Engineer: How does a small protein grip a surface that mixes a strand's backbone hydrogen-bonding groups, greasy helical side chains and positive charges? That is the problem this site poses, on an RNase H type-1 domain-containing protein from Paenibacillus.

The target sequence is MDSTMDALTKQAYATPAVRANLVNSGMISLYCDYSGSEQHAHAVACTFVFNRSLRVQAKRLEYDYALGSDYGELQAIYFSLEWLARALTEEQLRPTPKSAVVFTDCQAIERLLAKAYFADVRYAVVRNDIHAILERLGTLHPDIEIRIKHMHRHKTNNALHRMAHNAARKCIGK

The starting 76-residue minibinder is MSILELYKKRDSLTPEEAAELDRLARQELSKGLGPNAQKAEVAGALDDNGDLWIFGLYEGPDTISTSIQIPERKDD

This is the structural model for those sequences.
Amino acid sequence: MDSTMDALTKQAYATPAVRANLVNSGMISLYCDYSGSEQHAHAVACTFVFNRSLRVQAKRLEYDYALGSDYGELQAIYFSLEWLARALTEEQLRPTPKSAVVFTDCQAIERLLAKAYFADVRYAVVRNDIHAILERLGTLHPDIEIRIKHMHRHKTNNALHRMAHNAARKCIGK
Amino acid sequence: MSILELYKKRDSLTPEEAAELDRLARQELSKGLGPNAQKAEVAGALDDNGDLWIFGLYEGPDTISTSIQIPERKDD
Repeated sequence: MDSTMDALTKQAYATPAVRANLVNSGMISLYCDYSGSEQHAHAVACTFVFNRSLRVQAKRLEYDYALGSDYGELQAIYFSLEWLARALTEEQLRPTPKSAVVFTDCQAIERLLAKAYFADVRYAVVRNDIHAILERLGTLHPDIEIRIKHMHRHKTNNALHRMAHNAARKCIGK
Repeated sequence: MSILELYKKRDSLTPEEAAELDRLARQELSKGLGPNAQKAEVAGALDDNGDLWIFGLYEGPDTISTSIQIPERKDD
């Protein structure tokens, strides 16, 4: 058994709040995170929770230069929304969720999504991609309320976010 | 026999029962991992409420996927 499997298993099993979130059949919860290394490796991850099912996916991003952690957090939000869009379109989720919330550790998320312009165009591209996917989701699933929310700072009380945090780090060797 | 009943007797399964438990666990995991459930590392645990937790880990070439499934119990 993989040591990562053991750590994820122990964390989930030991945390009563994880079970409470898992059995929620009305709301999809998506906890995203980003990790970057000193060698400019970058990864994003998401913990996707709905109706007795939890999934964690992480992937390495293809860029190899520094753009700051806020850029990485925007990428993690986009990764999560793209996953949400595929799930709602392809997976026949049951029962039909009433809402979906993306939880981010990015304190600046409201400002970043609302900015008129960025000095680096790559920030504008990912911000615009987030707006576009939110607009598409609103058009395709008008009965599902979709939100992006900043999480409070006490990560020790949020095992679901920690699962994404750990997966992103593992994806880039941390 | 249900996945929960098989899991509870996991220390004394016949080879046929062990294969069935594995099949049922991967069937549950396919809800989160799709076809990759067939290649996943699989584990299980019972919680204090009597629910079975099924864990799967699949590591692809450039992705990592994990699933946790808590099957609904068919209690009477």

Analyst: Structures and outcomes here are all computed, not measured in an assay. The binder's third strand pairs with the target's strand, while its first two strands meet the target's helices. Each step makes swaps in the incumbent, the best binder so far.

Engineer: Which way does affinity move with Lys31Arg, Asp51Ala and Ile70Thr?

Analyst: Sharply downward, by prediction, with no reliable pose. Asp51 had a salt bridge to target Arg19, Ile70 lay against target Leu22 and Arg52, and Lys31 grazed target Arg55. Losing charge pairing and hydrophobic bulk could both matter, but the swaps cannot be separated.

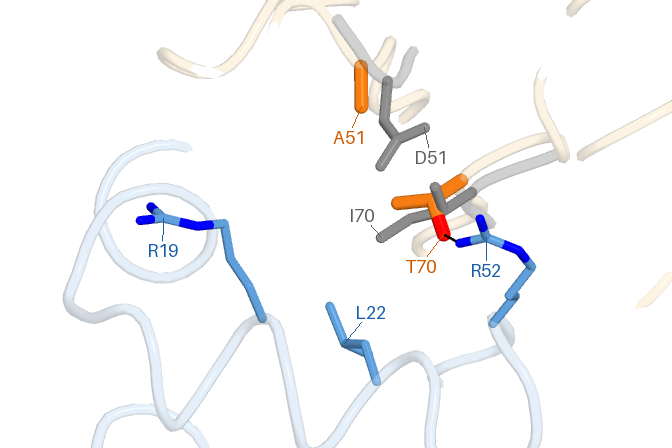
Ile70Thr and Asp51Ala with target Arg19, Leu22 and Arg52, showing old side chains in gray, new ones in orange and target residues in blue. These views use one predicted model apiece and draw its polar contacts as dashes; some don't hold up in repeat predictions, and the text doesn't count them.

Engineer: Is binding diminished or enhanced by Gly56Ile, Leu57Pro and Ile68Lys?

Analyst: Greatly diminished in the prediction, which finds no dependable placement. Gly56 and Leu57 had no consistent target contact, but proline may disrupt their strand. Ile68 paired backbones with target Leu54 and rested against it, a greasy spot that may disfavor lysine.

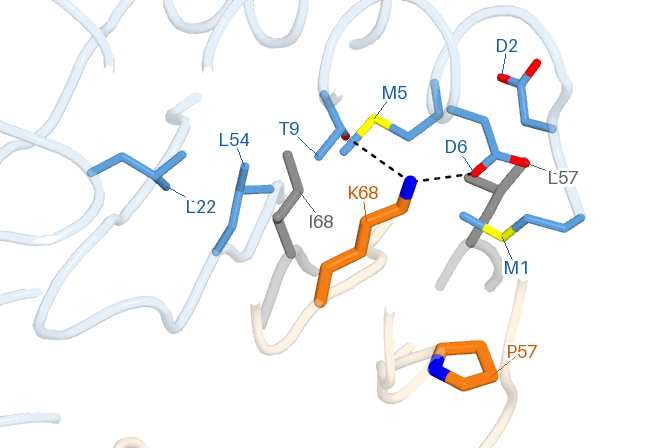
Ile68Lys and Leu57Pro, with target residues including Met5, Thr9 and Leu54.

Engineer: Should Gly32Asp, Asp47Met and Ser65Glu go into affinity maturation?

Analyst: No; together they badly undermine predicted binding and leave the pose uncertain. Asp47 touched target Tyr13 and formed a salt bridge with target Arg19, which methionine cannot do. Gly32 and Ser65 only skimmed the target's strand, though their new charges may contribute.

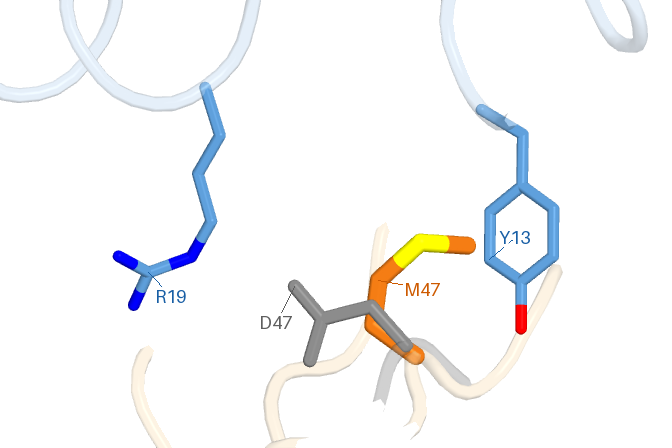
Asp47Met laid onto the earlier design's pose, with target Tyr13 and Arg19.

Engineer: What does Ile70Met do to binding?

Analyst: Improvement, as modelled, so it enters the incumbent. At the end of the third strand, methionine keeps isoleucine's contacts with target Leu22 and Arg52, including the backbone hydrogen bonds to Arg52. Binder Glu41 and Leu57 now reach target Met5 and Thr4 respectively, while binder Ser67 loses a hydrogen bond to target Leu54. The flexible, unbranched side chain may let the sheet settle differently.

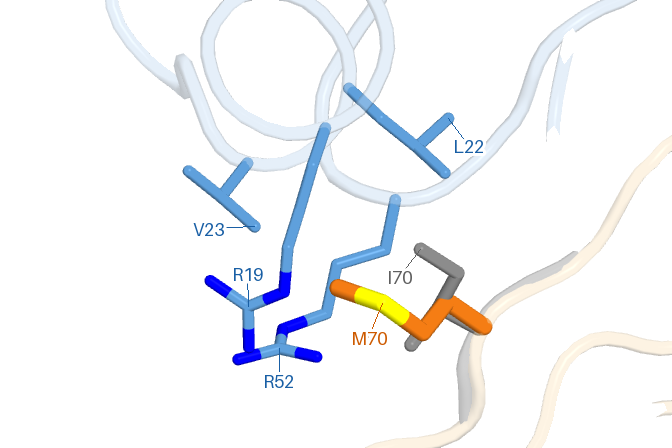
Ile70Met with target Arg19, Leu22, Val23 and Arg52.

Engineer: Up, down or flat after Lys31Arg, Asp47Glu and Leu57Val?

Analyst: Predicted binding is far down, with no trustworthy pose. The swaps look conservative, yet glutamate could misplace the charge that Asp47 offered target Arg19, and valine could fall short of target Thr4. Lys31 had only a marginal contact. No single cause is established.

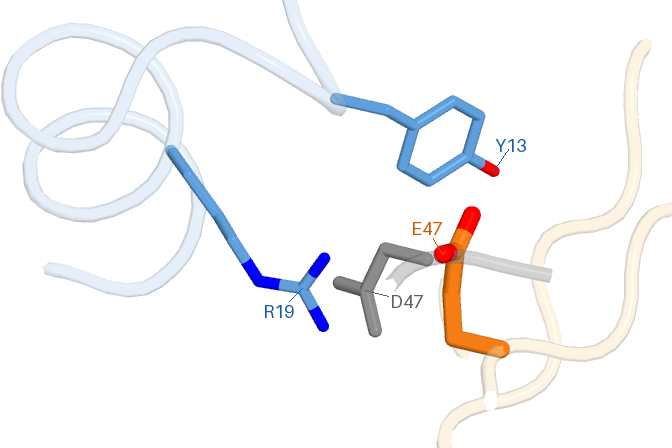
Asp47Glu with target Tyr13 and Arg19.

Engineer: Where does Ile68Val take the affinity?

Analyst: Downward, in the model. Valine retains the backbone pairing and side-chain contact with target Leu54, and even adds contact with target Leu8, so the contacts do not explain the drop. With one carbon fewer, it may fill the space less well.

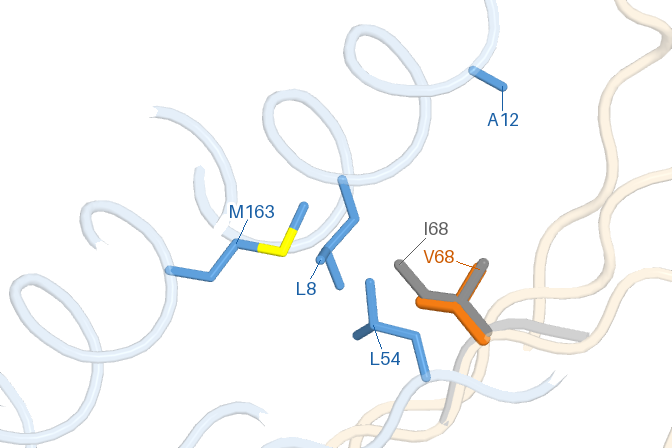
Ile68Val with target Leu8, Ala12, Leu54 and Met163.

Engineer: Does Glu59Arg weaken binding, strengthen it or neither?

Analyst: It weakens predicted binding. This second-strand residue trades a salt bridge with target Lys170 for one with target Asp2, plus a hydrogen bond to target Thr4. Meanwhile binder Glu41 comes near the like-charged Asp2, and binder Ile64 loses contact with target Cys171. Those side effects may outweigh the new bonds in this incumbent.

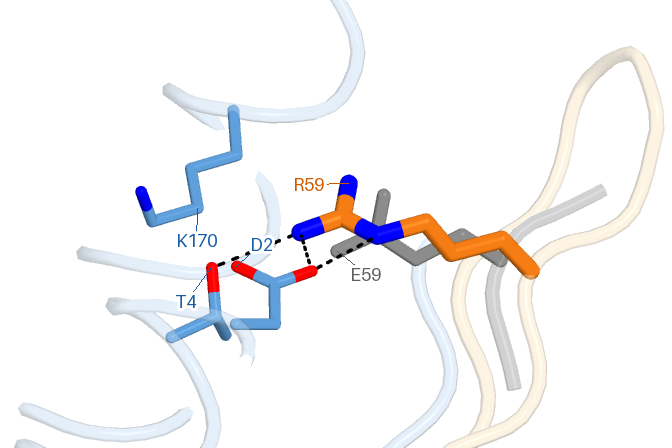
Glu59Arg with target Asp2, Thr4 and Lys170.

Engineer: Does Pro71Phe belong in a maturation round?

Analyst: No; it is expected to undermine binding. The loop proline brushed target Arg52, whereas phenylalanine finds no lasting partner. Binder Glu72 gains a salt bridge to target Arg19, but binder Asn49 loses touch with that arginine. Backbone hydrogen bonds also disappear from binder Leu46 to target Tyr13 and from binder Met70 to target Arg52. Proline's rigidity may help position its neighbors.

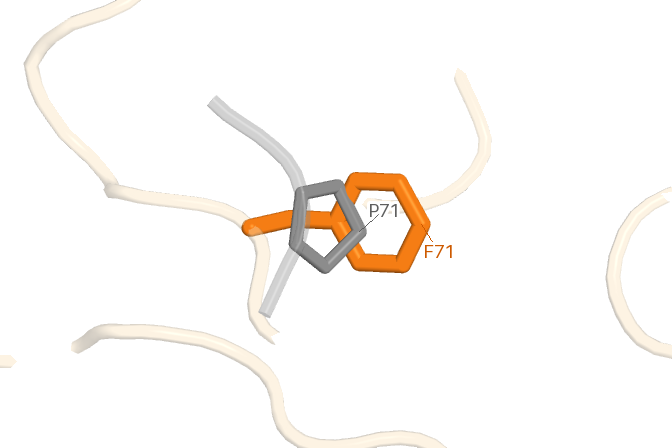
Pro71Phe, with no target residue close enough to draw.

Engineer: How would you sum up Leu46Phe, Phe55Leu and Ile68Ala?

Analyst: Decline, and a large predicted one. Position 46 loses its backbone hydrogen bond to target Tyr13. Phe55 covered target Met5, Leu8 and Thr9, but leucine reaches only Met5. Ala68 still pairs with and touches target Leu54. Binder Trp53 also leaves target Val18 and Arg19, and binder Ala43 leaves target Met5. The combination seems to loosen the hold on the helices.

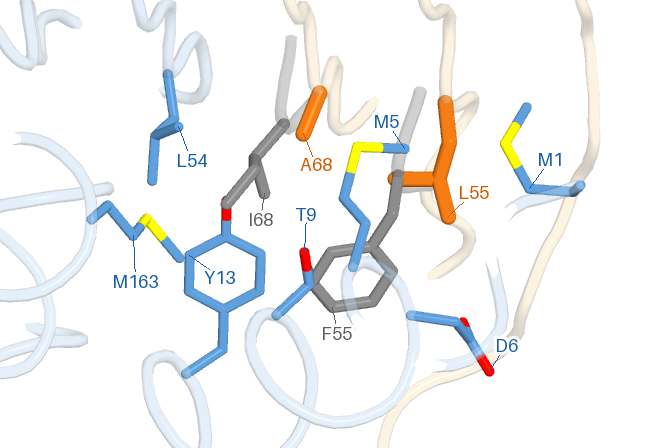
Ile68Ala and Phe55Leu, with target residues including Met5, Thr9, Tyr13 and Leu54.

Engineer: Is binding up, down or flat with Glu41Asp, Leu46Lys and Leu57Ile?

Analyst: Far down, as computed, and no convincing complex emerges. Glu41 and Leu57 touched target Met5 and Thr4, while Leu46 bonded to target Tyr13 through its backbone. A shorter acid, a new positive charge or altered branching could each disturb the sheet; the culprit is unresolved.

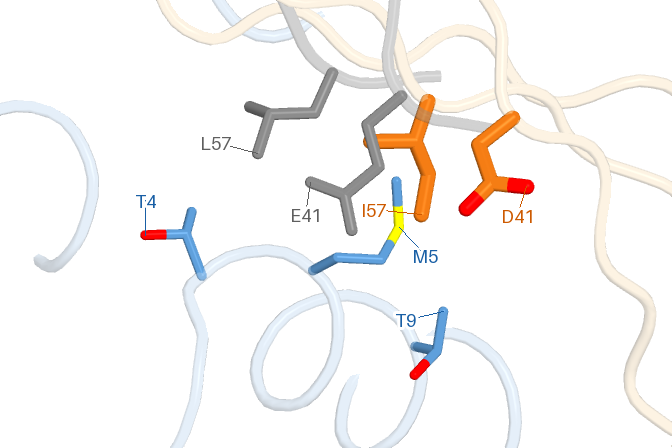
Leu57Ile and Glu41Asp laid onto the earlier design's pose, with target Thr4, Met5 and Thr9.

Engineer: In which direction do Asp47Asn, Glu59Arg and Asp62Asn move affinity?

Analyst: Steeply downward, by prediction. Asn47 stays against target Tyr13 but loses the salt bridge to target Arg19, which binder Asn49 also stops touching. Arg59 gives up target Lys170 and only grazes target Asp2 and Thr4. Asn62 preserves the backbone bond to target Arg60, and binder Phe55 gains target Ala12. Removing three acids beside a basic surface is a plausible collective cause.

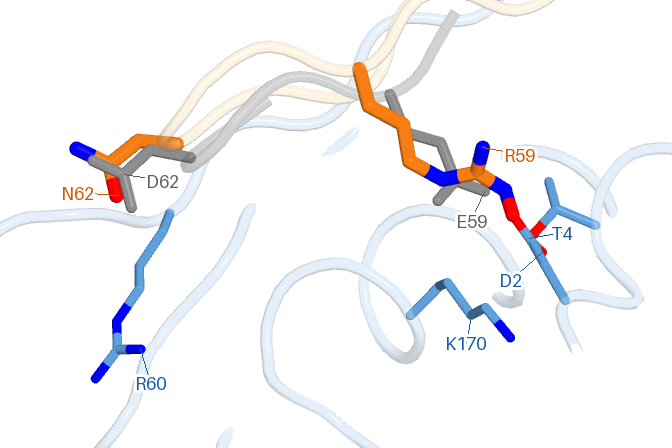
Asp62Asn and Glu59Arg with target Asp2, Thr4, Arg60 and Lys170.

Engineer: Is binding diminished, enhanced or unchanged with Ile68Phe?

Analyst: Severely diminished in the model, which cannot place the binder with confidence. Isoleucine sat against target Leu54 within the strand pairing, where a rigid ring probably lacks room. Since valine also fared worse, this position seems to select for size and shape as well as greasiness.

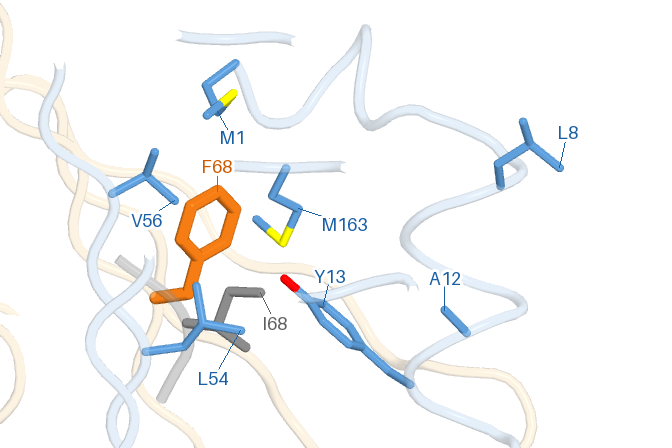
Ile68Phe, with target residues including Leu8, Ala12, Leu54 and Val56.

Engineer: Should Lys31Gly go forward?

Analyst: It is optional; predicted binding is about the same, and the incumbent stays. On the binder's second helix, either residue makes only glancing contact with target Arg55, so the lysine side chain appears to contribute little.

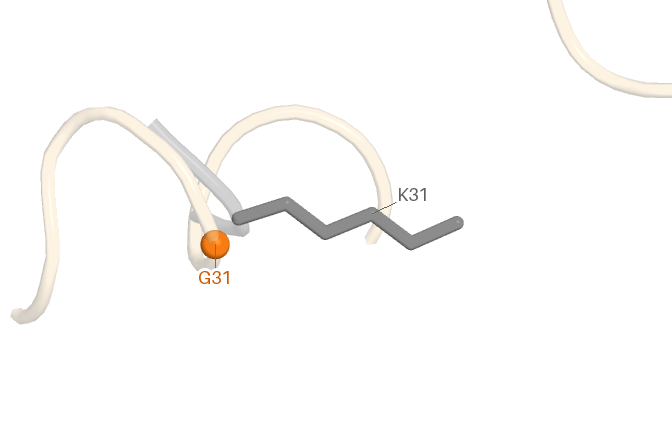
Lys31Gly, with no target residue near enough to show.

Engineer: What is the verdict on Glu41Gln?

Analyst: Improvement, by prediction, and the incumbent takes it. Contact between this first-strand residue and target Met5 actually becomes fainter, so packing does not explain the gain. A neutral amide may be easier to accommodate than a charge near the greasy methionine and the target's acidic Asp2.

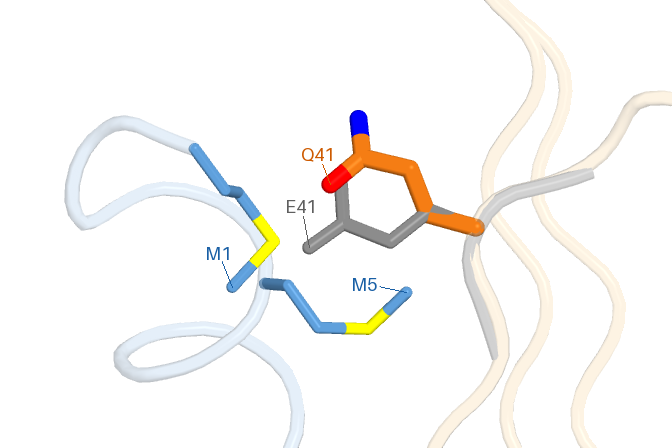
Glu41Gln with target Met1 and Met5.

Engineer: Up, down or flat for Ala45Lys, Asp47Glu and Asp62Asn?

Analyst: Far down in the prediction, with the pose unresolved. Ala45 sat against target Tyr13, where a long, charged lysine may not fit. Glutamate might disturb Asp47's salt bridge to target Arg19. Asp62 bonded to target Arg60 through its backbone, which asparagine managed earlier, but no swap is tested alone.

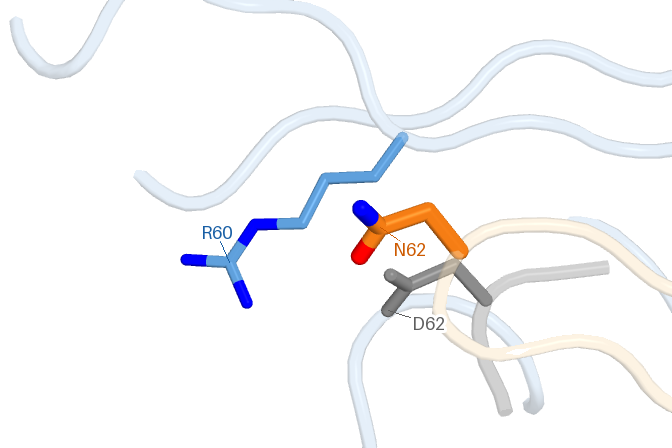
Asp62Asn with target Arg60.

Engineer: Which way does affinity go with Lys8Arg, Asn49Phe and Thr66Ile?

Analyst: Strongly upward, as modelled, and all three join the incumbent. Binder position 8 has no stable target contact before or after. Phe49, like the asparagine, leans on target Arg19. Ile66 keeps threonine's contacts with target Leu8 and Val56 and its backbone pairing with Val56, while binder Asp62 gains packing against target Arg60. Replacing a hydroxyl with hydrocarbon plausibly suits the greasy patch at position 66, but the credit belongs to the group.

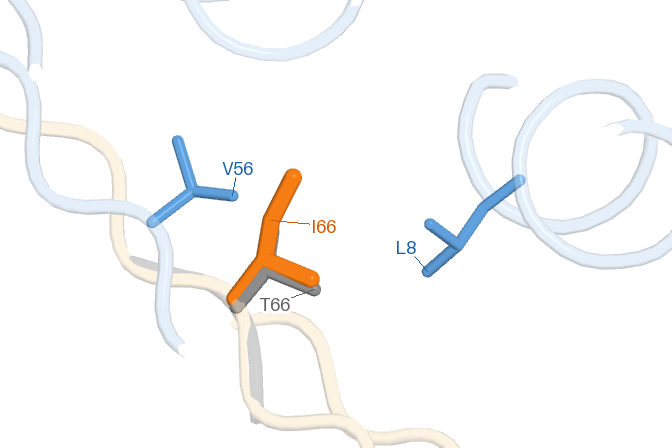
Thr66Ile with target Leu8 and Val56.

Engineer: Does Phe49Asp reduce binding, raise it or neither?

Analyst: Neither; predicted binding is roughly level, so Phe49 stays. Aspartate in this loop keeps contact with target Arg19 and adds a salt bridge. The ring is evidently dispensable, perhaps because charge pairing makes up for it.

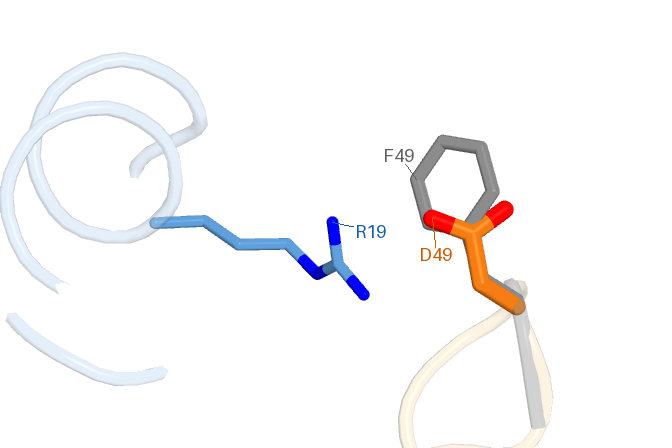
Phe49Asp with target Arg19.

Engineer: Should Glu59Arg go into maturation on this incumbent?

Analyst: It is optional here; computed binding hardly changes, and Glu59 is retained. Arginine again bonds to target Asp2 and Thr4, while giving up the salt bridge to target Lys170 and sitting near its like charge. Binder position 41 is now neutral, which may explain the milder outcome, though other residues have changed too.

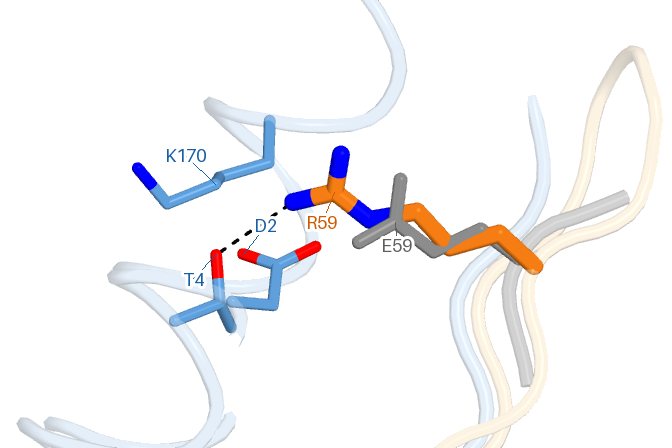
Glu59Arg with target Asp2, Thr4 and Lys170.

Engineer: Which design comes out best?

Analyst: The one carrying Lys8Arg, Glu41Gln, Asn49Phe, Thr66Ile and Ile70Met. It is predicted to bind far better than the start, with a confidently modelled interface.

Its sequence is MSILELYRKRDSLTPEEAAELDRLARQELSKGLGPNAQKAQVAGALDDFGDLWIFGLYEGPDTISISIQMPERKDD

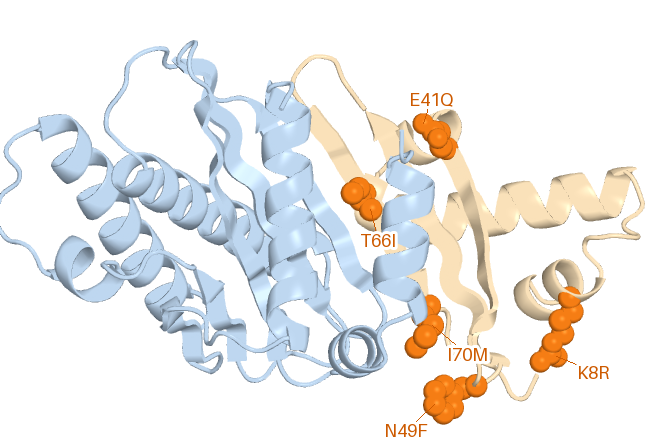
The whole final complex, with the target pale blue, the binder pale orange and side chains that differ from the start as orange spheres.

Engineer: So what does this target want from a binder?

Analyst: The predictions favor a strand paired along target Arg52 to Arg60, with hydrophobic side chains at alternating positions. Binder Ile64 meets target Ala167, Lys170 and Cys171, and Ile66 meets target Leu8 and Val56. Position 68, against target Leu8 and Leu54, prefers isoleucine to valine or phenylalanine. Position 70, against target Leu22 and Arg52, prefers methionine to isoleucine.

Across the helices, the favored design keeps small Ala45 against target Tyr13, aromatic Trp53 and Phe55 over the surface, and Asp47 and Asp51 paired with target Arg19. Support for these comes from contacts and combined swaps only. Neutral glutamine is preferred to glutamate at binder position 41, while position 49 accepts a ring or an acid, and position 59 can take either charge, depending on context.

The predictions argue against resizing Ile68, replacing Pro71 with phenylalanine, and combinations that strip away the acids facing the target's basic residues. They also caution against judging a swap by its new contacts alone, since a gain in one place can come with losses elsewhere.